User: The target is a bacterial DNA polymerase beta domain-containing protein.

Target sequence: MNEFGLSNTVMTKLETVFRRHPEVESVQIYGSRAMGSYREGSDIDLVLKGDISIHQLSDIIDEIDELLLPYMFDISVYDHIENTGLLEHIHRVGKQFLPTEHTSSISANH

Starting minibinder sequence: PTFKNAYEGSRYFRRSMLDYVDQGMDPREAFERAMRRVLAQGGLTPAQKEYVRRALELFLKPYLQ

In silico complex, binder last:
């Protein structure tokens, strides 16, 4: 279990999905899991950094859904967020969810 | 149409909503139109419709004014 209450298996499956999407430069987690106030059923709130289109986001969501993980994912593209309250929250509590190095390099550096 | 699960439903309506946006529809209008179709879908239970509504809302959250 990592600090977000997610297993290595869950993290590896998510890394595999993001590895297929080099447009994703980094992934941050926010919300209750980033703050350490999560419960077992808490959502996984992710924000993706990179030059990511809404269609690429839709593909990423499809691939995560296919993993059939027992979590609700709230996934947004950072550069598309206009809500200042959400941006302030992410800036205050956001944590690196995956290493900032991309894709196949991340996989190679267990 | 019958969906195998709520994920299939959310994927179907998310892609349909994106088609509206690609045609120049305002994202809020695209969401509302997709939701009218979700609510009319006879092949989804009320719980599945709520799951799809939440998934669409989360997907478009940054784009809704």
């Amino acid at each position: 279990m990592n600090e977000f209450g997610l297993s290595n298996t869950v993290m590896t499956k998510l890394e595999t999905v993001f590895r297929r999407h080099p447009e994703v430069e980094s992934v941050q987690i926010y919300g209750s899991r980033a703050m350490g106030s999560y419960r077992e059923g808490s959502d996984i709130d992710l924000v993706l950094k990179g030059d990511i289109s809404i269609h690429q986001l839709s593909d990423i969501i499809d691939e995560i859904d296919e993993l059939l993980l027992p979590y609700m994912f709230d996934i947004s593209v950072y550069d598309h967020i206009e809500n200042t309250g959400l941006l302030e929250h992410i800036h205050r509590v956001g944590k690196q969810f995956l290493p900032t190095e991309h894709t196949s390099s991340i996989s190679a550096n267990h | 149409p019958t969906f195998k699960n709520a994920y299939e439903g959310s994927r179907y309506f998310r892609r349909s909503m994106l088609d509206y946006v690609d045609q120049g529809m305002d994202p809020r209008e695209a969401f509302e139109r997709a939701m009218r179709r979700v609510l009319a879908q006879g092949g989804l239970t009320p719980a599945q419709k709520e799951y799809v509504r939440r998934a669409l809302e989360l997907f478009l959250k940054p784009y809704l004014q």

Reply: All structures and binding effects described here are predicted by computer, not measured in a laboratory.

User: What does Y51A, in the binder's third helix, do?

Reply: It ranks worse than the starting design, which remains the current lead. Y51 rests against the target's M72, whereas alanine makes no lasting contact. The ring probably helps by covering that greasy methionine.

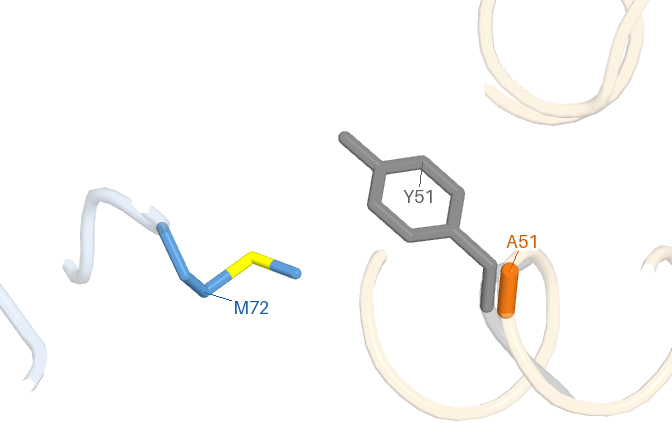
Y51A beside the target's M72, with the old side chain in gray, the new one in orange and target residues in blue. Here and below, any dashes link polar atoms that lie close in one sampled model; a bond that most other predictions lack is treated as absent in the text.

User: How about Y7F, R15I and L58V together?

Reply: This mutant ranks far worse and cannot be reliably placed on the target. In the lead, Y7 touches the target's D65 and L68, R15 forms a salt bridge with D62, and L58 meets M72 and D74. Losing the charge or shortening residue 58 could hurt, but the effects cannot be separated.

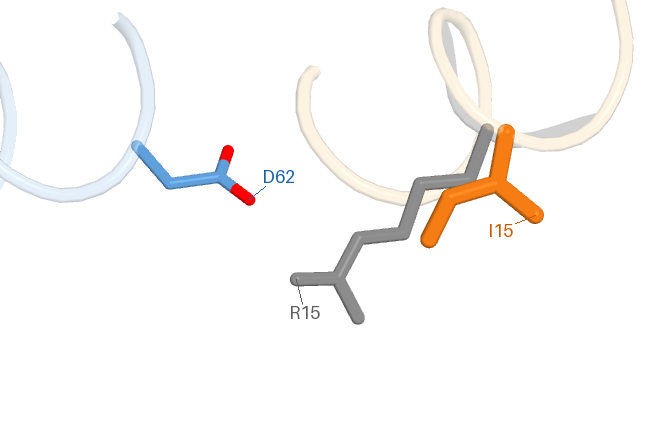
R15I near the target's D62, with the mutant overlaid on the earlier pose.

User: And L58F alone, in the third helix?

Reply: It ranks better and becomes the current lead. Phenylalanine keeps leucine's contacts with the target's M72 and D74 and also reaches D43, so its broad ring seems to cover this strand surface more fully. Elsewhere, the binder's Y7 gains a hydrogen bond to the target's L69 backbone, and the binder's R14 trades one with the S58 backbone for a salt bridge with D65.

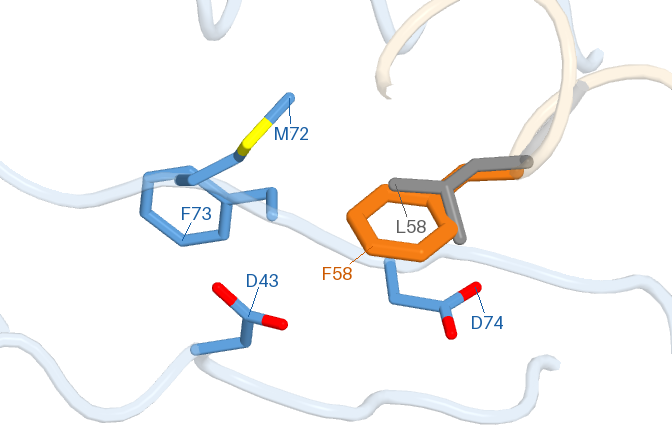
L58F among the target's D43, M72, F73 and D74.

User: What happens next door with F59Q?

Reply: The mutant ranks far worse, with no dependable docking. F59 nestles against I54, L57, S58 and I61 on a target helix. Polar glutamine is probably a poor partner for this largely hydrophobic patch.

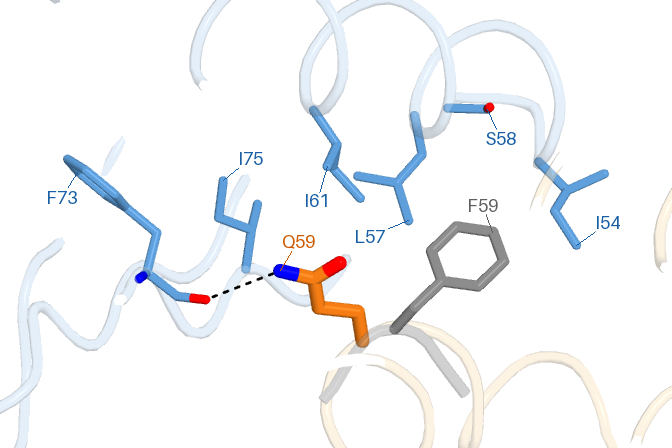
F59Q with the target's I54, L57, S58, I61, F73 and I75.

User: What about L18Q, D22E and Y63E?

Reply: Together they rank far worse, and the binder's position becomes uncertain. In the lead, L18 lies against the target's I54 and H55, D22 hydrogen-bonds to H55, and Y63 touches I54 and hydrogen-bonds to H80. Stripping nonpolar cover from I54 is a plausible cause, though no mutation is isolated.

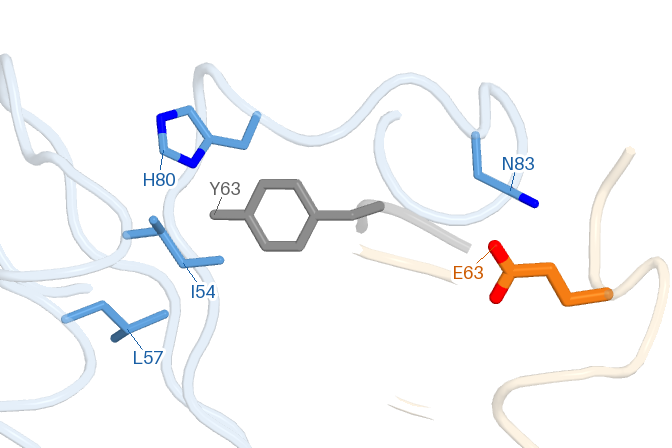
Y63E near the target's I54, L57, H80 and N83, with the mutant overlaid on the earlier pose.

User: How do R15E, L18E and K61L fare?

Reply: They rank far worse, and no convincing complex emerges. The binder's R15 and K61 normally form salt bridges with the target's D62 and D74, respectively. The mutant removes both and puts negative charges near D62 and the nonpolar I54, any of which could contribute.

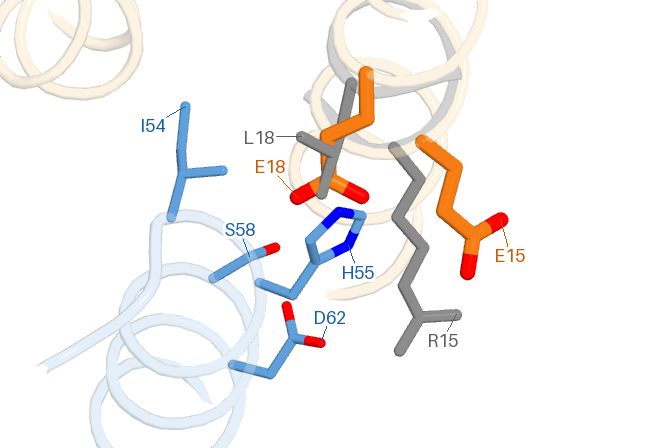
L18E and R15E near the target's I54, H55, S58 and D62, with the mutant overlaid on the earlier pose.

User: And F58N, P62N and Q65Y, toward the binder's C-terminus?

Reply: That combination ranks far worse. N58 gives up the ring's contacts with the target's D43, M72 and D74, and the binder's Y63 loses its hydrogen bond to H80. Residue 62 leaves the target's H80 to hydrogen-bond with D74, I75 and V77, while Y65 makes a backbone hydrogen bond with E82. These polar gains apparently fail to offset the losses.

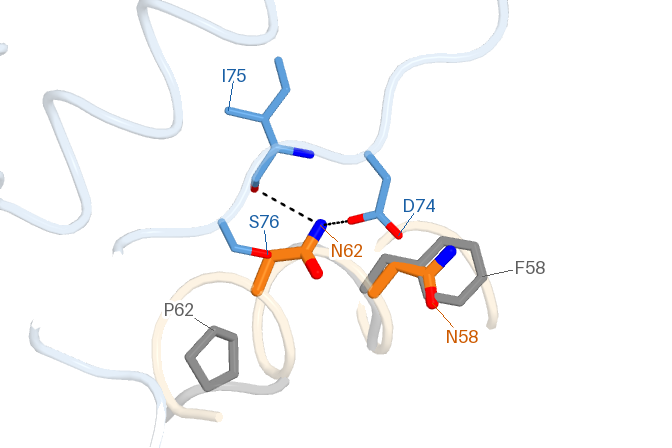
P62N and F58N near the target's D74, I75 and S76, with the old binder overlaid on the new pose.

User: What does Q65R do at the binder's tip?

Reply: It ranks worse. Glutamine only grazes the target's N83, while arginine forms a salt bridge with E82. That looks favorable, so the contacts do not explain the drop.

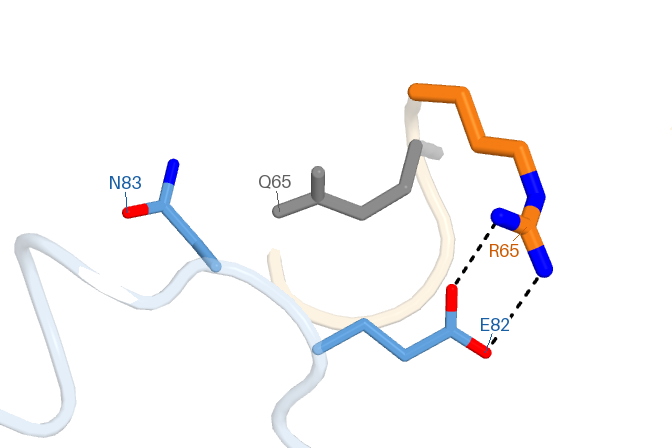
Q65R near the target's E82 and N83.

User: What about L60F, in the third helix?

Reply: It ranks far worse. The ring presses against the target's I54, which leucine only brushes, but the binder's F58 loses contact with D43. The extra bulk may disturb how this helix sits.

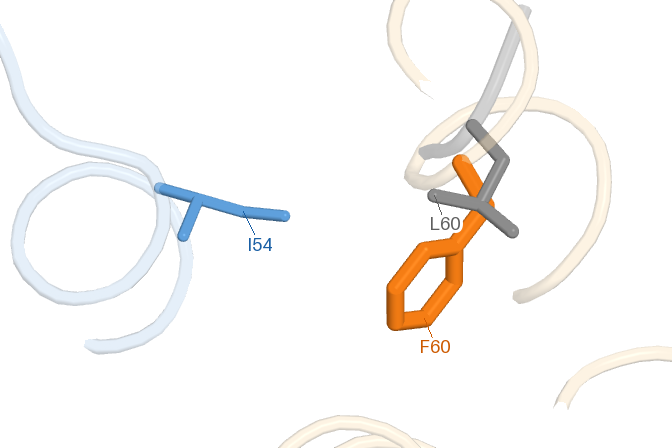
L60F beside the target's I54.

User: How about Y51H, A55I and F58V along that helix?

Reply: The mutant ranks far worse and has no trustworthy placement. In the lead, Y51 and F58 both lie against the target's M72, with A55 just in reach. Shrinking both rings may weaken this patch, although the bulkier I55 could also matter.

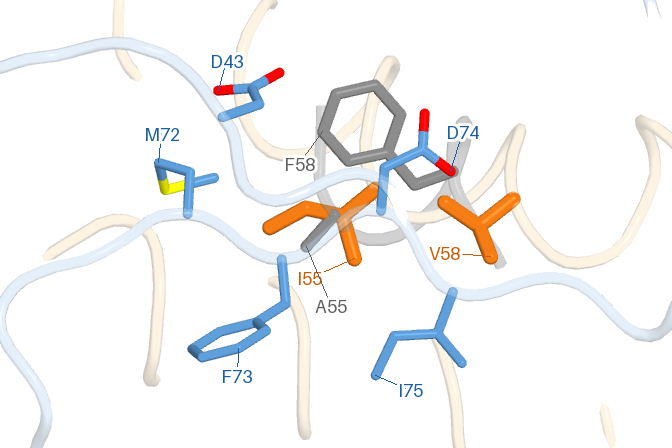
F58V and A55I near the target's D43, M72, F73, D74 and I75.

User: And V21M, in the first helix?

Reply: This one ranks better and takes over as the current lead. Valine has no consistent contact, but the longer methionine reaches the target's I54, plausibly extending the hydrophobic interface. The binder's F58 and K61 also pick up the target's F73 and L86, respectively, though the binder's R14 loses its bridge to D65.

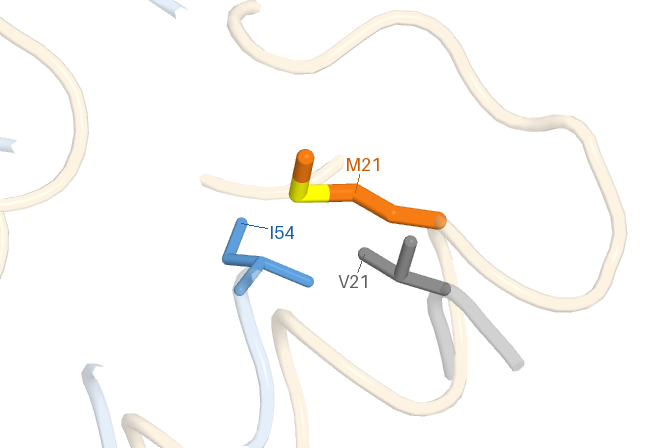
V21M beside the target's I54.

User: What do R14K, D22E and Q65H do?

Reply: They rank far worse, leaving the docking unresolved. The binder's R14 hydrogen-bonds to the target's S58, touches I61 and pairs with D62. Lysine keeps the charge but lacks arginine's broad hydrogen-bonding group. Lengthening D22 might also upset its bond to the target's H55, while Q65 has little contact to lose. The cause remains open.

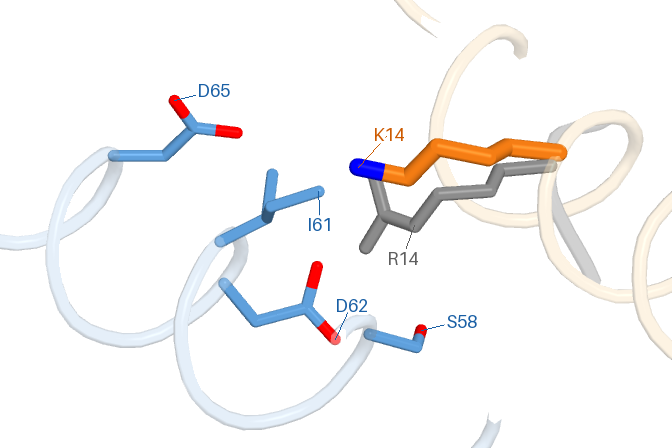
R14K among the target's S58, I61, D62 and D65.

User: What if R14K comes with F58Y and P62K?

Reply: This mutant also ranks far worse, without a credible docked structure. Besides altering R14, it adds a hydroxyl to the ring lying on the target's M72 to D74 strand, and replaces a proline that sits against the target's I81. R14K is common to both mutants, which is suggestive but not conclusive.

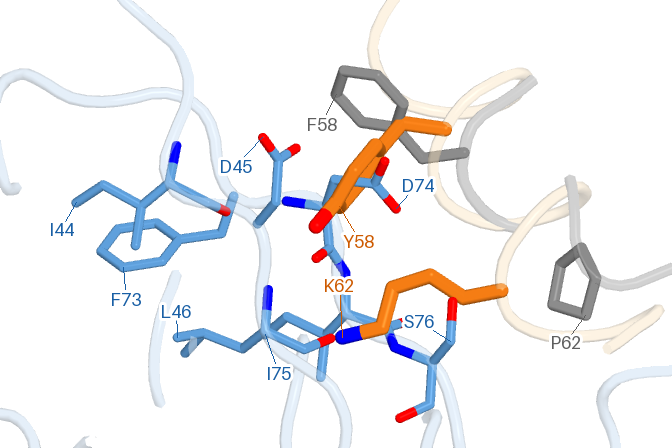
F58Y and P62K near the target's I44 to L46 and F73 to S76, with the mutant overlaid on the earlier pose.

User: What about Y12A, in the first helix?

Reply: It ranks far worse. Neither side chain holds a contact with the target, although the binder's R11 loses a salt bridge with the target's E66. Y12 may support the binder's own fold, but the contacts leave so large a drop unexplained.

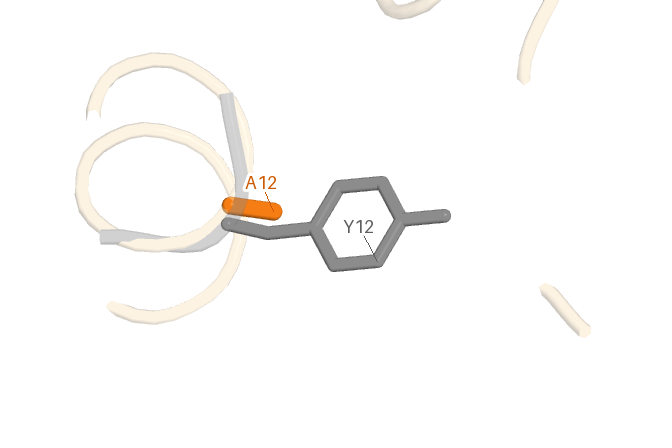
Y12A, with no target residue close enough to be drawn.

User: How do Y7L, M17A and L56G fare?

Reply: They rank better, and all three pass into the current lead. L7 keeps tyrosine's contact with the target's D65 but gives up L68. Positions 17 and 56 stay off the interface. The binder's R14 regains its bridge to D65 and P62 returns to H80, while R15 loses its bridge to D62. Smaller side chains may let the helices settle differently, but no single mutation can be credited.

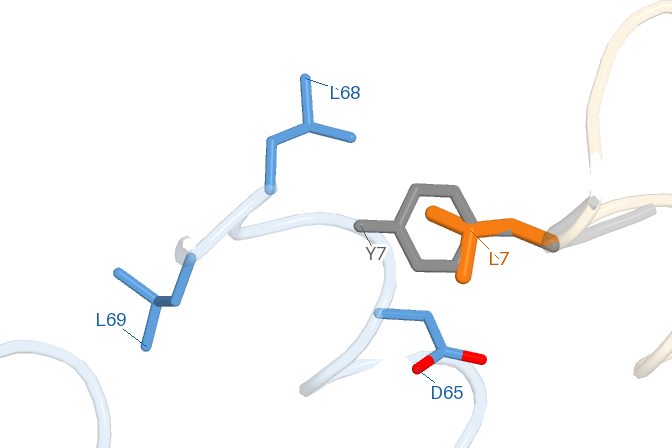
Y7L near the target's D65, L68 and L69.

User: What does A55L do in the third helix?

Reply: It ranks about the same, so the lead keeps alanine. Leucine makes fuller contact with the target's M72, and the binder's R15 recovers its bridge to D62. Perhaps Y51, R54 and F58 already cover M72 well enough.

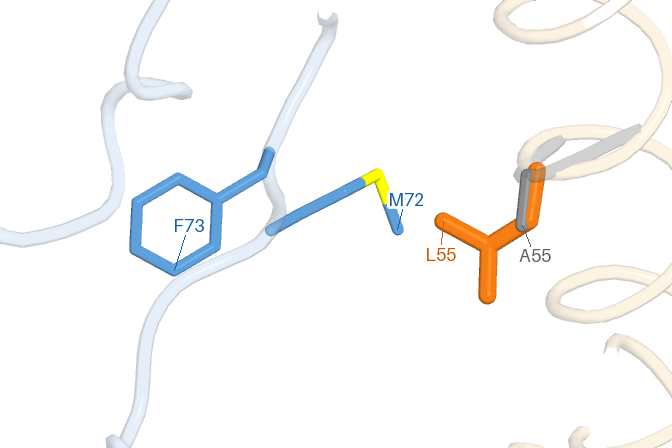
A55L near the target's M72 and F73.

User: And M21F, in the first helix?

Reply: The ranking is essentially unchanged, and methionine stays. In this lead M21 only skims the target's I54, while phenylalanine sits firmly against it. Extra contact here evidently brings no further predicted gain.

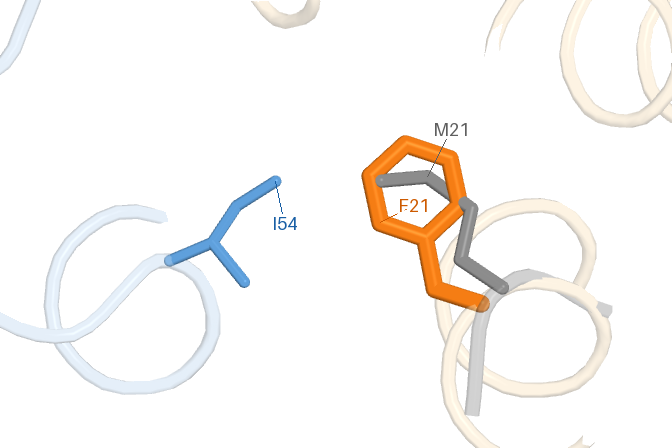
M21F beside the target's I54.

User: Which design is best overall?

Reply: The one carrying Y7L, M17A, V21M, L56G and L58F. It ranks far better than the start, and its interface is predicted with confidence.

Final sequence: PTFKNALEGSRYFRRSALDYMDQGMDPREAFERAMRRVLAQGGLTPAQKEYVRRAGEFFLKPYLQ

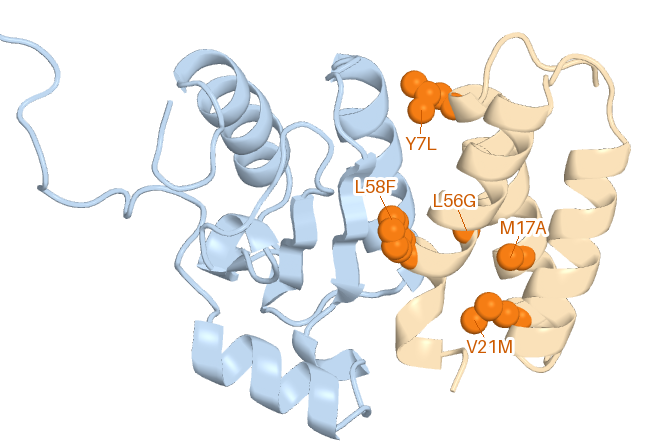
The final complex, with the target in pale blue, the binder in pale orange and side chains that differ from the start as orange spheres.

User: What does this target want from a binder?

Reply: The predictions favor hydrophobic side chains on two patches. The binder's F59, L18 and Y63 cover the target helix around I54, with methionine or phenylalanine at 21 nearby. Y51 and F58 cover the strand at M72. Single mutations directly support the rings at 51, 58 and 59.

Around these patches, the favored design answers target acids with positive charges: R11 and R14 at D62, R14 also at D65, R54 at D43, and K61 at D74. The binder's D22 and Y63 hydrogen-bond to the target's H55 and H80. Support for these polar roles comes only from modelled contacts and combined mutations.

The predictions argue against glutamine at 59, alanine at 51 or 12, phenylalanine at 60 and arginine at 65. An added contact does not by itself improve a design, and residues away from the target can matter greatly.